Scientist: The target is a carbonic anhydrase from Mycolicibacterium, with this sequence: MTDIDDLLHGNATFEASAFDAALTINPTGNVMVIGCVDPRVDPAHIFSLANGQAVVLRNVGGRVTPGLLKSMGMLSRVALANATTRVPGPWNLIVLHHTDCGMTDLAPHTDLLAEYFAIPASELAHKAISDPYASVRVDTTVIQAAIHADDYYVTGMVYDVATGRVEVIVPPTPVAPAPPDSSSP

The starting design is a 90-residue minibinder: SNPIETFRKRYLGEFEPLVKRLEEAIEKGDPKVEELKEEVEEFYDQLKSAYYFLRYYLKEEYGDKYDEELDELEDEIDEMYDEIMEKANQ

The two are predicted to dock like this:
């Protein structure tokens, strides 16, 4: 059993061996990962991410919901405020789903899921609740509908909890470009 | 530009050729019919999910202003899918 003293000990170890005061709010890898809260599916571990390499967002199922998109919009404003220190290069968004996802246990709770995805309960079949290979295609399509930005790529991946392997299901694909803003004619 | 027309050009522009390939395969008795049927079914789920994001976004930004156009768009998507799947399942 993990208690508070265990957490404080872990923090003391981290402070002594891995803490880096030079890290900034800007991810060094220009990468964001959307993943499930499932404790087996920590993106930092399964991708061997360095400290500060990625922004990681996690929710129930690793799903691209309206709530997650609102969080991403807030993070976009933070990125704009810190743009002068951003690492150059393309931005990569990873939608990471996984096998044996707890969303399967939620499938009969249609009112909960309808609220979570902000769709009628009658349309939940389109979210592919129990099939991560299908749901990751669905969610990368929602990203494509929601995000217009230059030099911004979305990739869909599935992590297999039985093997530890990631498969790319939707290859890196540019989103639609940012609309012209201050351009005349 | 009209966000519904942008959506139509983007997503129906990909869906219509896929539906047409399945239709042609059915008419020719092509052994790829089942593979194309699965592709149509998968794209339809993606398309409907993108549609409900658009609906959510437009309701948040503009209230009921686009409701009729959104209903027409959904009917167009669903009719196209239902027609081809009816042929594919005969």
């Amino acid at each position: 059993m993990t208690d508070i003293d265990d957490l404080l000990h872990g923090n003391a170890t981290f402070e002594a061996s891995a803490f880096d005061a030079a890290l900034t709010i800007n991810p060094t890898g220009n990468v964001m990962v959307i993943g499930c809260v499932d404790p087996r599916v920590d993106p930092a571990h399964i991708f061997s991410l360095a400290n500060g390499q990625a922004v990681v967002l996690r929710n129930v199922g690793g799903r691209v919901t309206p709530g997650l998109l609102k969080s991403m919009g807030m993070l976009s404003r933070v990125a704009l405020a810190n743009a002068t220190t951003r690492v150059p290069g393309p931005w990569n968004l990873i939608v990471l789903h996984h096998t044996d996802c707890g969303m399967t246990d939620l499938a009969p709770h249609t009112d909960l899921l309808a609220e979570y995805f902000a769709i009628p309960a009658s349309e939940l079949a389109h979210k592919a609740i129990s099939d991560p290979y299908a749901s990751v295609r669905v969610d990368t399509t929602v990203i494509q509908a929601a995000i217009h930005a230059d030099d911004y790529y979305v990739t869909g991946m599935v992590y297999d909890v039985a093997t530890g392997r990631v498969e790319v299901i939707v290859p890196p694909t540019p989103v639609a470009p940012a609309p012209p803003d201050s351009s005349s004619p | 530009s009209n966000p519904i027309e942008t959506f139509r050009k983007r997503y129906l522009g990909e869906f219509e050729p896929l539906v047409k390939r399945l239709e042609e395969a059915i008419e020719k008795g092509d052994p790829k019919v089942e593979e194309l049927k699965e592709e149509v079914e998968e794209f339809y789920d993606q398309l409907k999910s993108a549609y409900y994001f658009l609906r959510y976004y437009l309701k948040e930004e503009y209230g009921d202003k686009y409701d009729e156009e959104l209903d027409e768009l959904e009917d167009e998507i669903d009719e196209m899918y239902d027609e081809i799947m009816e042929k594919a399942n005969q």

How does it sit on the target?

Colleague: All the structures and outcomes here are computed, not measured. The binder's second helix makes most of the contact. Its Tyr44, Asp45, Lys48 and Ser49 gather around target His126, and its Gln46 lies against target Arg137, Val138 and Thr141. Further along, its Tyr52 covers target Ile119, Pro120 and Glu123, its Phe53 meets a hydrophobic patch around target Leu69 and Val142, and its Tyr56 reaches target Pro66, Lys70 and Ala118. From the first helix, binder Arg10 and Tyr11 hydrogen-bond to target Gln144 and the Ala145 backbone, respectively.

Scientist: What happens with the binder mutations Gln46 to Lys and Glu74 to Gln?

Colleague: They give a large predicted loss. Lys46 still touches target Thr141, but lacks glutamine's hydrogen bond to it and the packing against Arg137 and Val138. Gln74 removes a negative charge near target Glu123, and binder Arg10 gains hydrogen bonds, but these apparently cannot compensate.

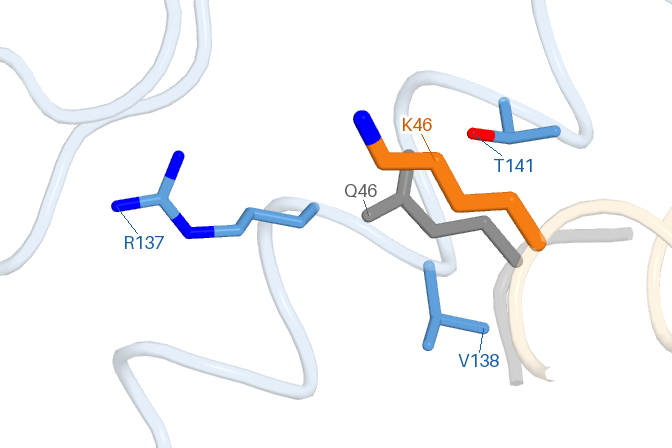
Gln46 to Lys beside target Arg137, Val138 and Thr141, with the old side chain gray, the new one orange and target residues blue. Throughout, dashed lines are the polar contacts of just the one model drawn; the text goes by what most predictions agree on, which may be fewer bonds.

Scientist: And Gln46 to Lys paired with Glu42 to Asp?

Colleague: Predicted affinity is again far lower than for the starting design. Binder position 42 loses only a glancing contact with target Arg137. Lys46 keeps the packing this time, but not the hydrogen bond to target Thr141. That missing bond and a positive charge beside Arg137 make lysine the likely problem, though neither variant isolates it.

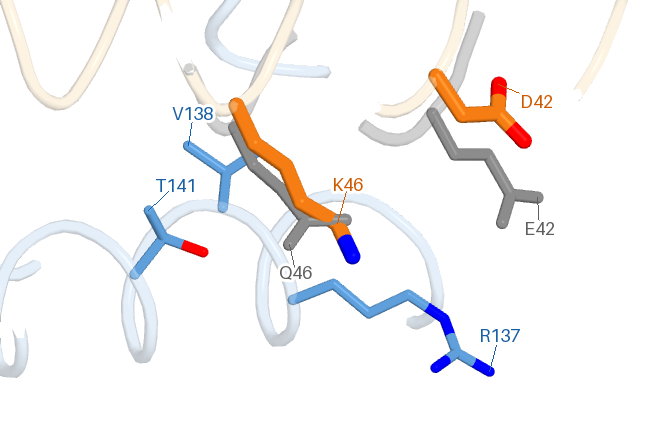
Gln46 to Lys and Glu42 to Asp, with target Arg137, Val138 and Thr141.

Scientist: What about Tyr44 to His with Lys48 to Gln?

Colleague: That variant underperforms badly in silico, so the starting design remains the current lead. Both original residues rest against target His126, and Lys48 forms a salt bridge with target Glu123. Losing these contacts could matter, but the variant cannot be placed reliably, so its own contacts are unknown.

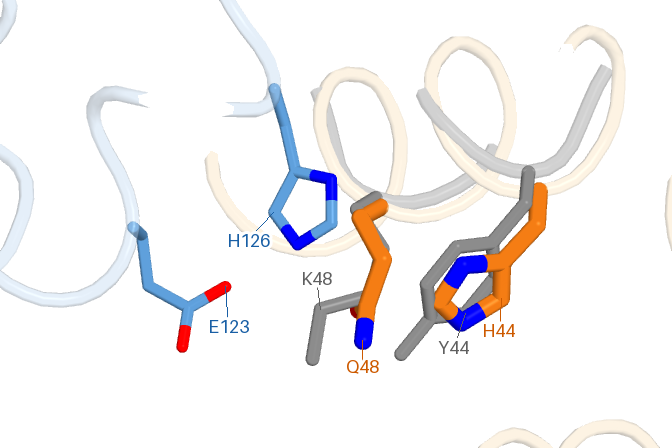
Lys48 to Gln and Tyr44 to His, with target Glu123 and His126.

Scientist: How do Tyr11 to Leu and Tyr52 to Trp fare?

Colleague: They bring a predicted gain, and both carry forward. Trp52 covers the same target residues as tyrosine, with a larger ring system, and adds a hydrogen bond to target Glu123. Leu11 trades the contacts with target Ala145 for packing against Thr141. Binder Thr6 also reaches target His148, and binder Arg10 reaches target Pro174 and Ala176. Either mutation could be responsible.

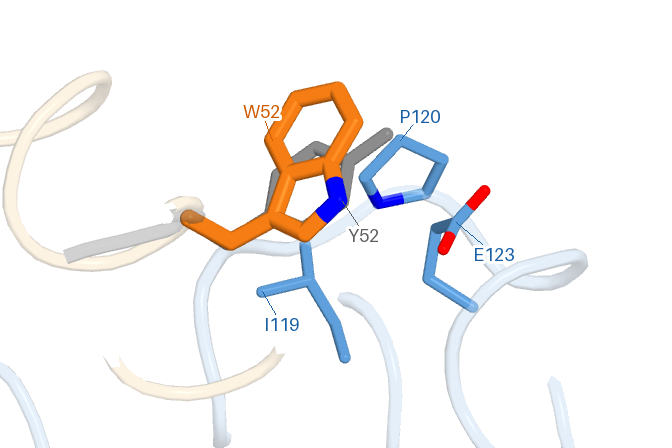
Tyr52 to Trp, with target Ile119, Pro120 and Glu123.

Scientist: On that background, what do Glu42 to Arg and Phe53 to Leu do?

Colleague: Predicted affinity is lower. Leu53 keeps target Leu69 and Val142 and picks up Pro66, but no longer reaches Ala146. Arg42 puts a positive charge near target Arg137. Repulsion, the missing aromatic ring or both may account for the loss.

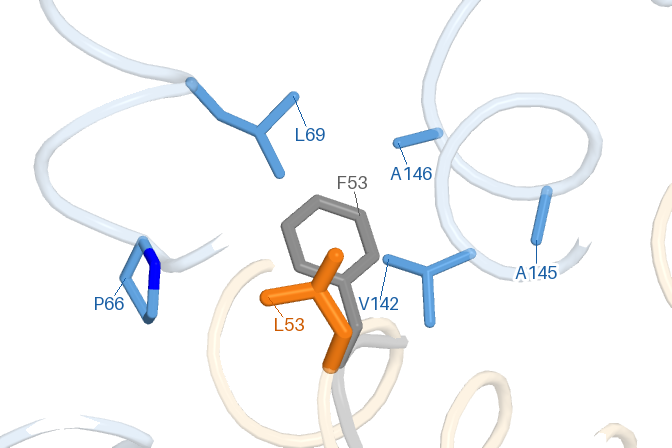
Phe53 to Leu, with target Pro66, Leu69, Val142, Ala145 and Ala146.

Scientist: And Thr6 to Arg with Phe53 to Tyr?

Colleague: This variant outperforms the current lead in silico and replaces it. Tyr53 retains target Leu69, Val142 and Ala146 while adding Pro66, so it spans more of the hydrophobic patch. Arg6 only grazes target His148, where threonine packed, and binder Glu60 gains a salt bridge to target Lys70. The contacts suggest tyrosine helps, but the two mutations are not separated.

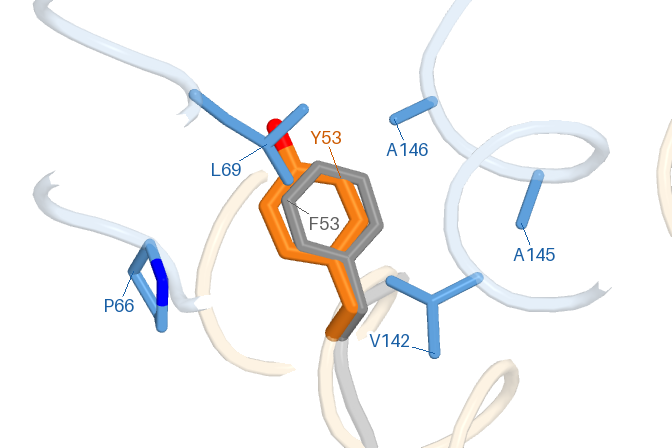
Phe53 to Tyr, with target Pro66, Leu69, Val142, Ala145 and Ala146.

Scientist: What comes of Glu60 to Gln and Glu74 to Leu?

Colleague: Predicted affinity is about the same, and neither is kept. The salt bridge to target Lys70 disappears, as does binder Phe7's contact with target Ala145, but so does the like charge near target Glu123. These effects may cancel, or each may be small.

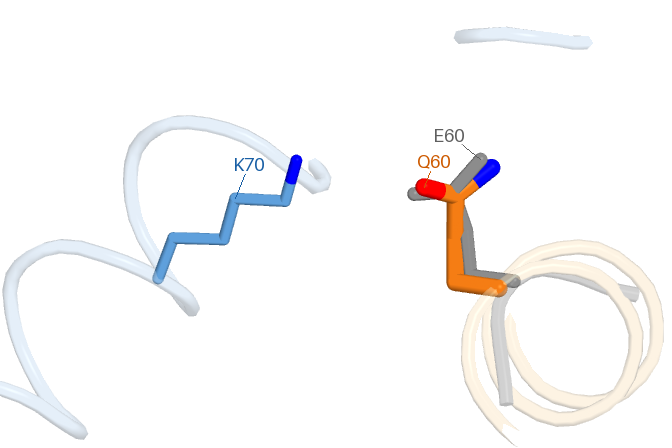
Glu60 to Gln, with target Lys70.

Scientist: How about Arg6 to Ala with Tyr53 to Leu?

Colleague: That is a predicted loss. Ala6, like arginine, only brushes target His148. Leu53 again falls short of target Ala146, and among other shifts, binder Arg10 loses its hydrogen bond to target Gln144. Both variants carrying Leu53 underperform, which suggests this patch prefers an aromatic ring, although each has a second mutation.

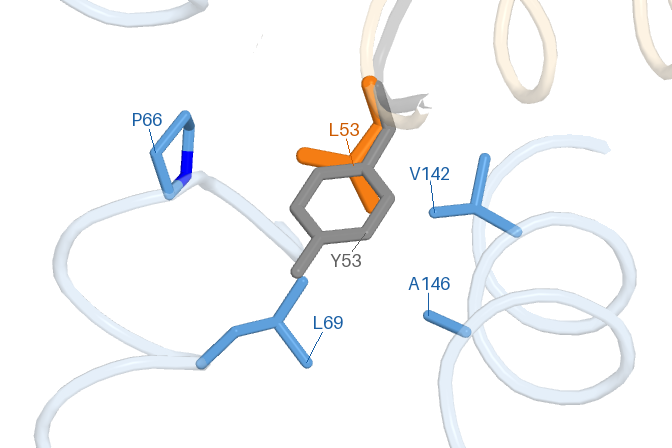
Tyr53 to Leu, with target Pro66, Leu69, Val142 and Ala146.

Scientist: What do Arg10 to Asn and Glu74 to Ser change?

Colleague: The variant is level in silico, so the current lead stays. Asn10 gives up the hydrogen bond to target Gln144 and only skims His148 and Ala176. Ser74 removes the charge near target Glu123, while binder Lys48 loses its salt bridge there. Arginine's contacts at position 10 therefore seem dispensable.

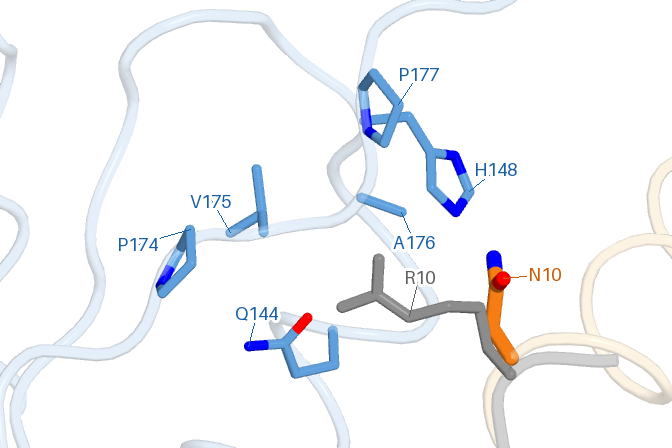
Arg10 to Asn, with target Gln144, His148, Pro174, Val175, Ala176 and Pro177.

Scientist: And Lys48 to Asn with Ala50 to Ile?

Colleague: Predicted affinity is far lower, and no trustworthy bound arrangement emerges. In the current lead, Lys48 engages target Glu123 and His126, while Ala50 sits against target Thr141. Asparagine may be too short for the first role, or isoleucine too bulky for the second, but there are no new contacts to judge by.

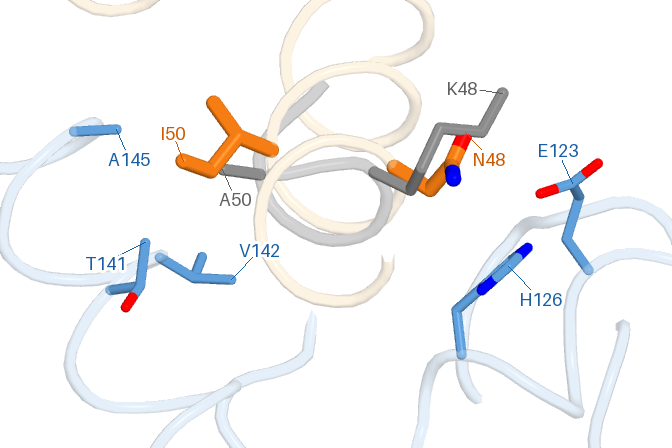
Ala50 to Ile and Lys48 to Asn, with target Glu123, His126, Thr141, Val142 and Ala145.

Scientist: What happens with Arg10 to Phe and Ser49 to Ala?

Colleague: The pair yields a predicted gain and joins the current lead. Phe10 drops the hydrogen bond to target Gln144 and lies against Ala176 and Pro177, nonpolar loop residues that suit a ring. Ala49 loses serine's bond to the backbone of target His126 but still touches Lys127. Binder Leu11 leaves target Thr141, while binder Arg6 now hydrogen-bonds to target His148 and the Pro177 backbone and rests on Pro179. Closer engagement of that loop may explain the gain, though alanine also favors a helix.

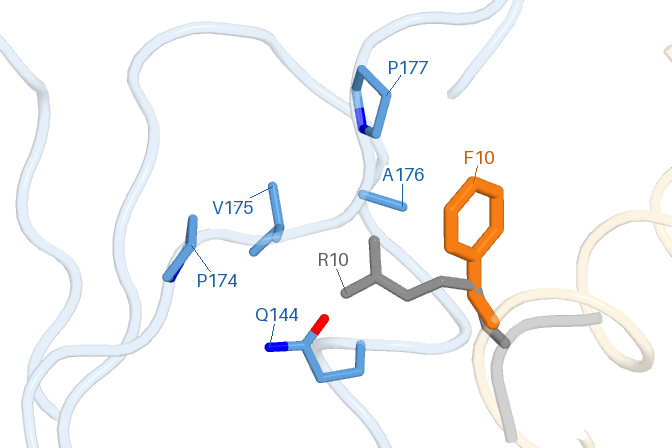
Arg10 to Phe, with target Gln144, Pro174, Val175, Ala176 and Pro177.

Scientist: How do Phe7 to Tyr and Ala50 to Val compare?

Colleague: They underperform by a wide margin in silico. Val50 touches target Val142 and Ala145 as well as Thr141, but Tyr7 hardly reaches Ala145, where phenylalanine packed. Binder Arg6 and Phe10 lose their contacts with the target's loop prolines. Added bulk may wedge the first helix away, which would fit the Ile50 result, but neither mutation is isolated.

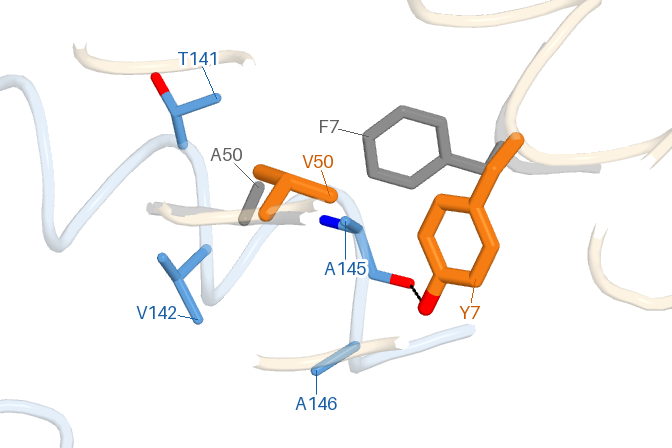
Ala50 to Val and Phe7 to Tyr, with target Thr141, Val142, Ala145 and Ala146.

Scientist: What about Asp45 to Ser with Glu74 to Leu?

Colleague: There is no appreciable predicted change, and neither carries forward. Ser45 packs against and hydrogen-bonds to target His126 just as aspartate does, while binder Leu11 loses contact with target Gln144. Removing the charge near target Glu123 once more brings no evident benefit.

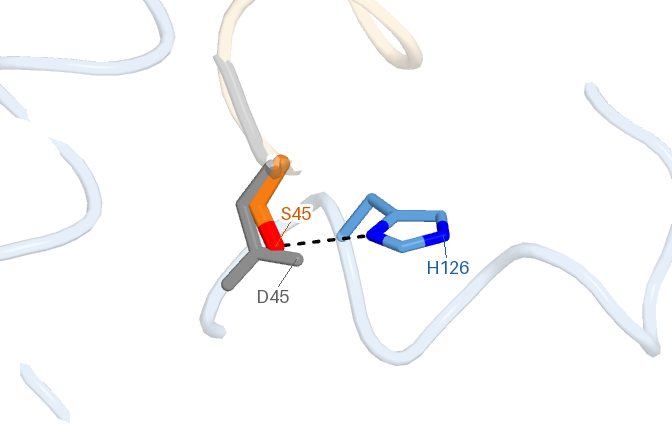
Asp45 to Ser, with target His126.

Scientist: And Arg8 to Lys with Glu38 to Lys?

Colleague: Predicted affinity is essentially unchanged, so the current lead stands. Neither position makes lasting contact with the target before or after mutation, which probably explains why even a charge reversal is tolerated.

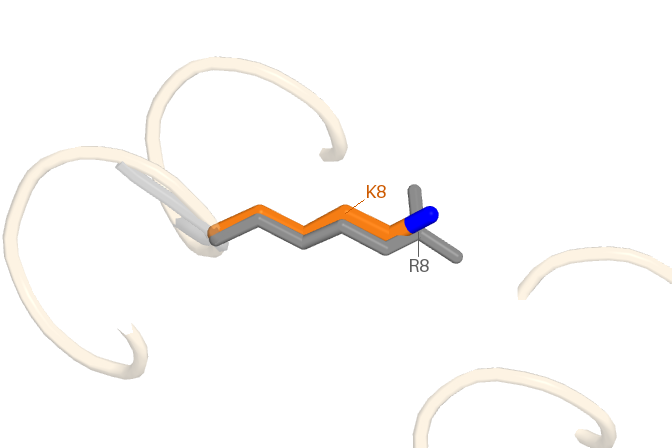
Arg8 to Lys, with no target residue near enough to draw.

Scientist: What follows from Gln46 to Met and Ala49 to Lys?

Colleague: A large predicted loss, with the binder's placement too uncertain to read contacts from. Methionine lacks the amide with which Gln46 bonds to target Thr141. Lysine puts a long, positive side chain where Ala49 meets target Lys127. Either could plausibly disrupt the interface.

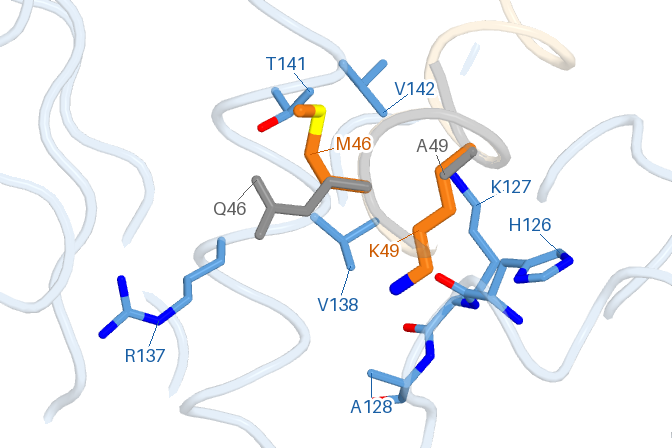
Gln46 to Met and Ala49 to Lys laid onto the earlier design's pose, with target His126, Lys127, Ala128, Arg137, Val138, Thr141 and Val142.

Scientist: How about Phe43 to Tyr with Asp45 to Ser?

Colleague: It roughly ties the current lead in silico and is not adopted. Tyr43 makes a marginal contact with target Thr141, where phenylalanine had no steady one. Ser45 again preserves the contacts with target His126, suggesting that this position does not need a negative charge.

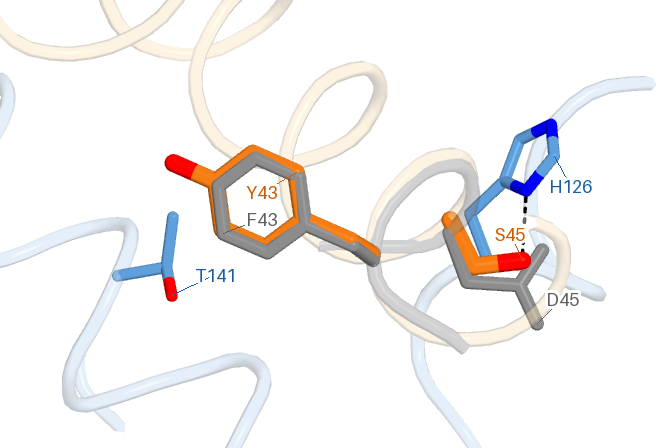
Asp45 to Ser and Phe43 to Tyr, with target His126 and Thr141.

Scientist: Which design comes out best overall?

Colleague: The one combining Thr6 to Arg, Arg10 to Phe, Tyr11 to Leu, Ser49 to Ala, Tyr52 to Trp and Phe53 to Tyr. Its predicted affinity is far higher than the starting design's, and its interface is modelled with confidence. Its sequence is: SNPIERFRKFLLGEFEPLVKRLEEAIEKGDPKVEELKEEVEEFYDQLKAAYWYLRYYLKEEYGDKYDEELDELEDEIDEMYDEIMEKANQ

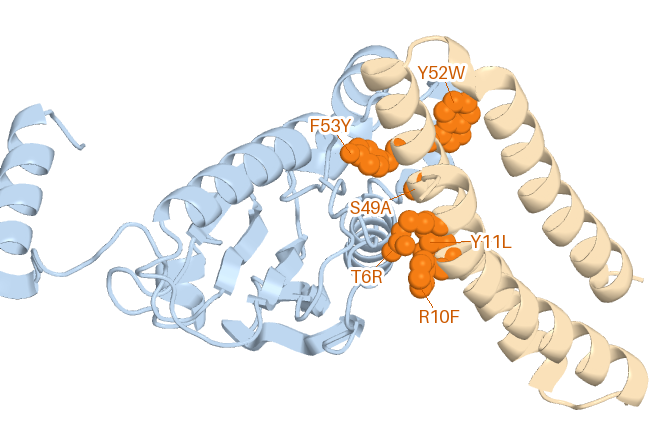
The whole final complex, with the target pale blue, the binder pale orange and side chains that differ from the start as orange spheres.

Scientist: So what does this target want from a binder?

Colleague: The predictions favor broad aromatic coverage from the second helix: binder Trp52 over target Ile119, Pro120 and Glu123, binder Tyr53 across target Pro66, Leu69, Val142 and Ala146, and the unvaried binder Tyr56 at target Lys70. On the first helix, they favor nonpolar Phe7 and Leu11 against target Ala145, with binder Phe10 and Arg6 engaging the target's proline-rich loop.

They also favor keeping binder Gln46 bonded to target Thr141, and surrounding target His126 with binder Tyr44, Lys48 and a hydrogen-bonding Asp or Ser at 45. Binder positions 49 and 50 appear best kept small.

Since the mutations come in pairs, what to avoid is an inference too: lysine or methionine at binder position 46, shorter neutral residues at 48, lysine at 49, branched side chains at 50 and leucine at 53. Changing peripheral binder charges at 38, 60 or 74 shows no predicted benefit.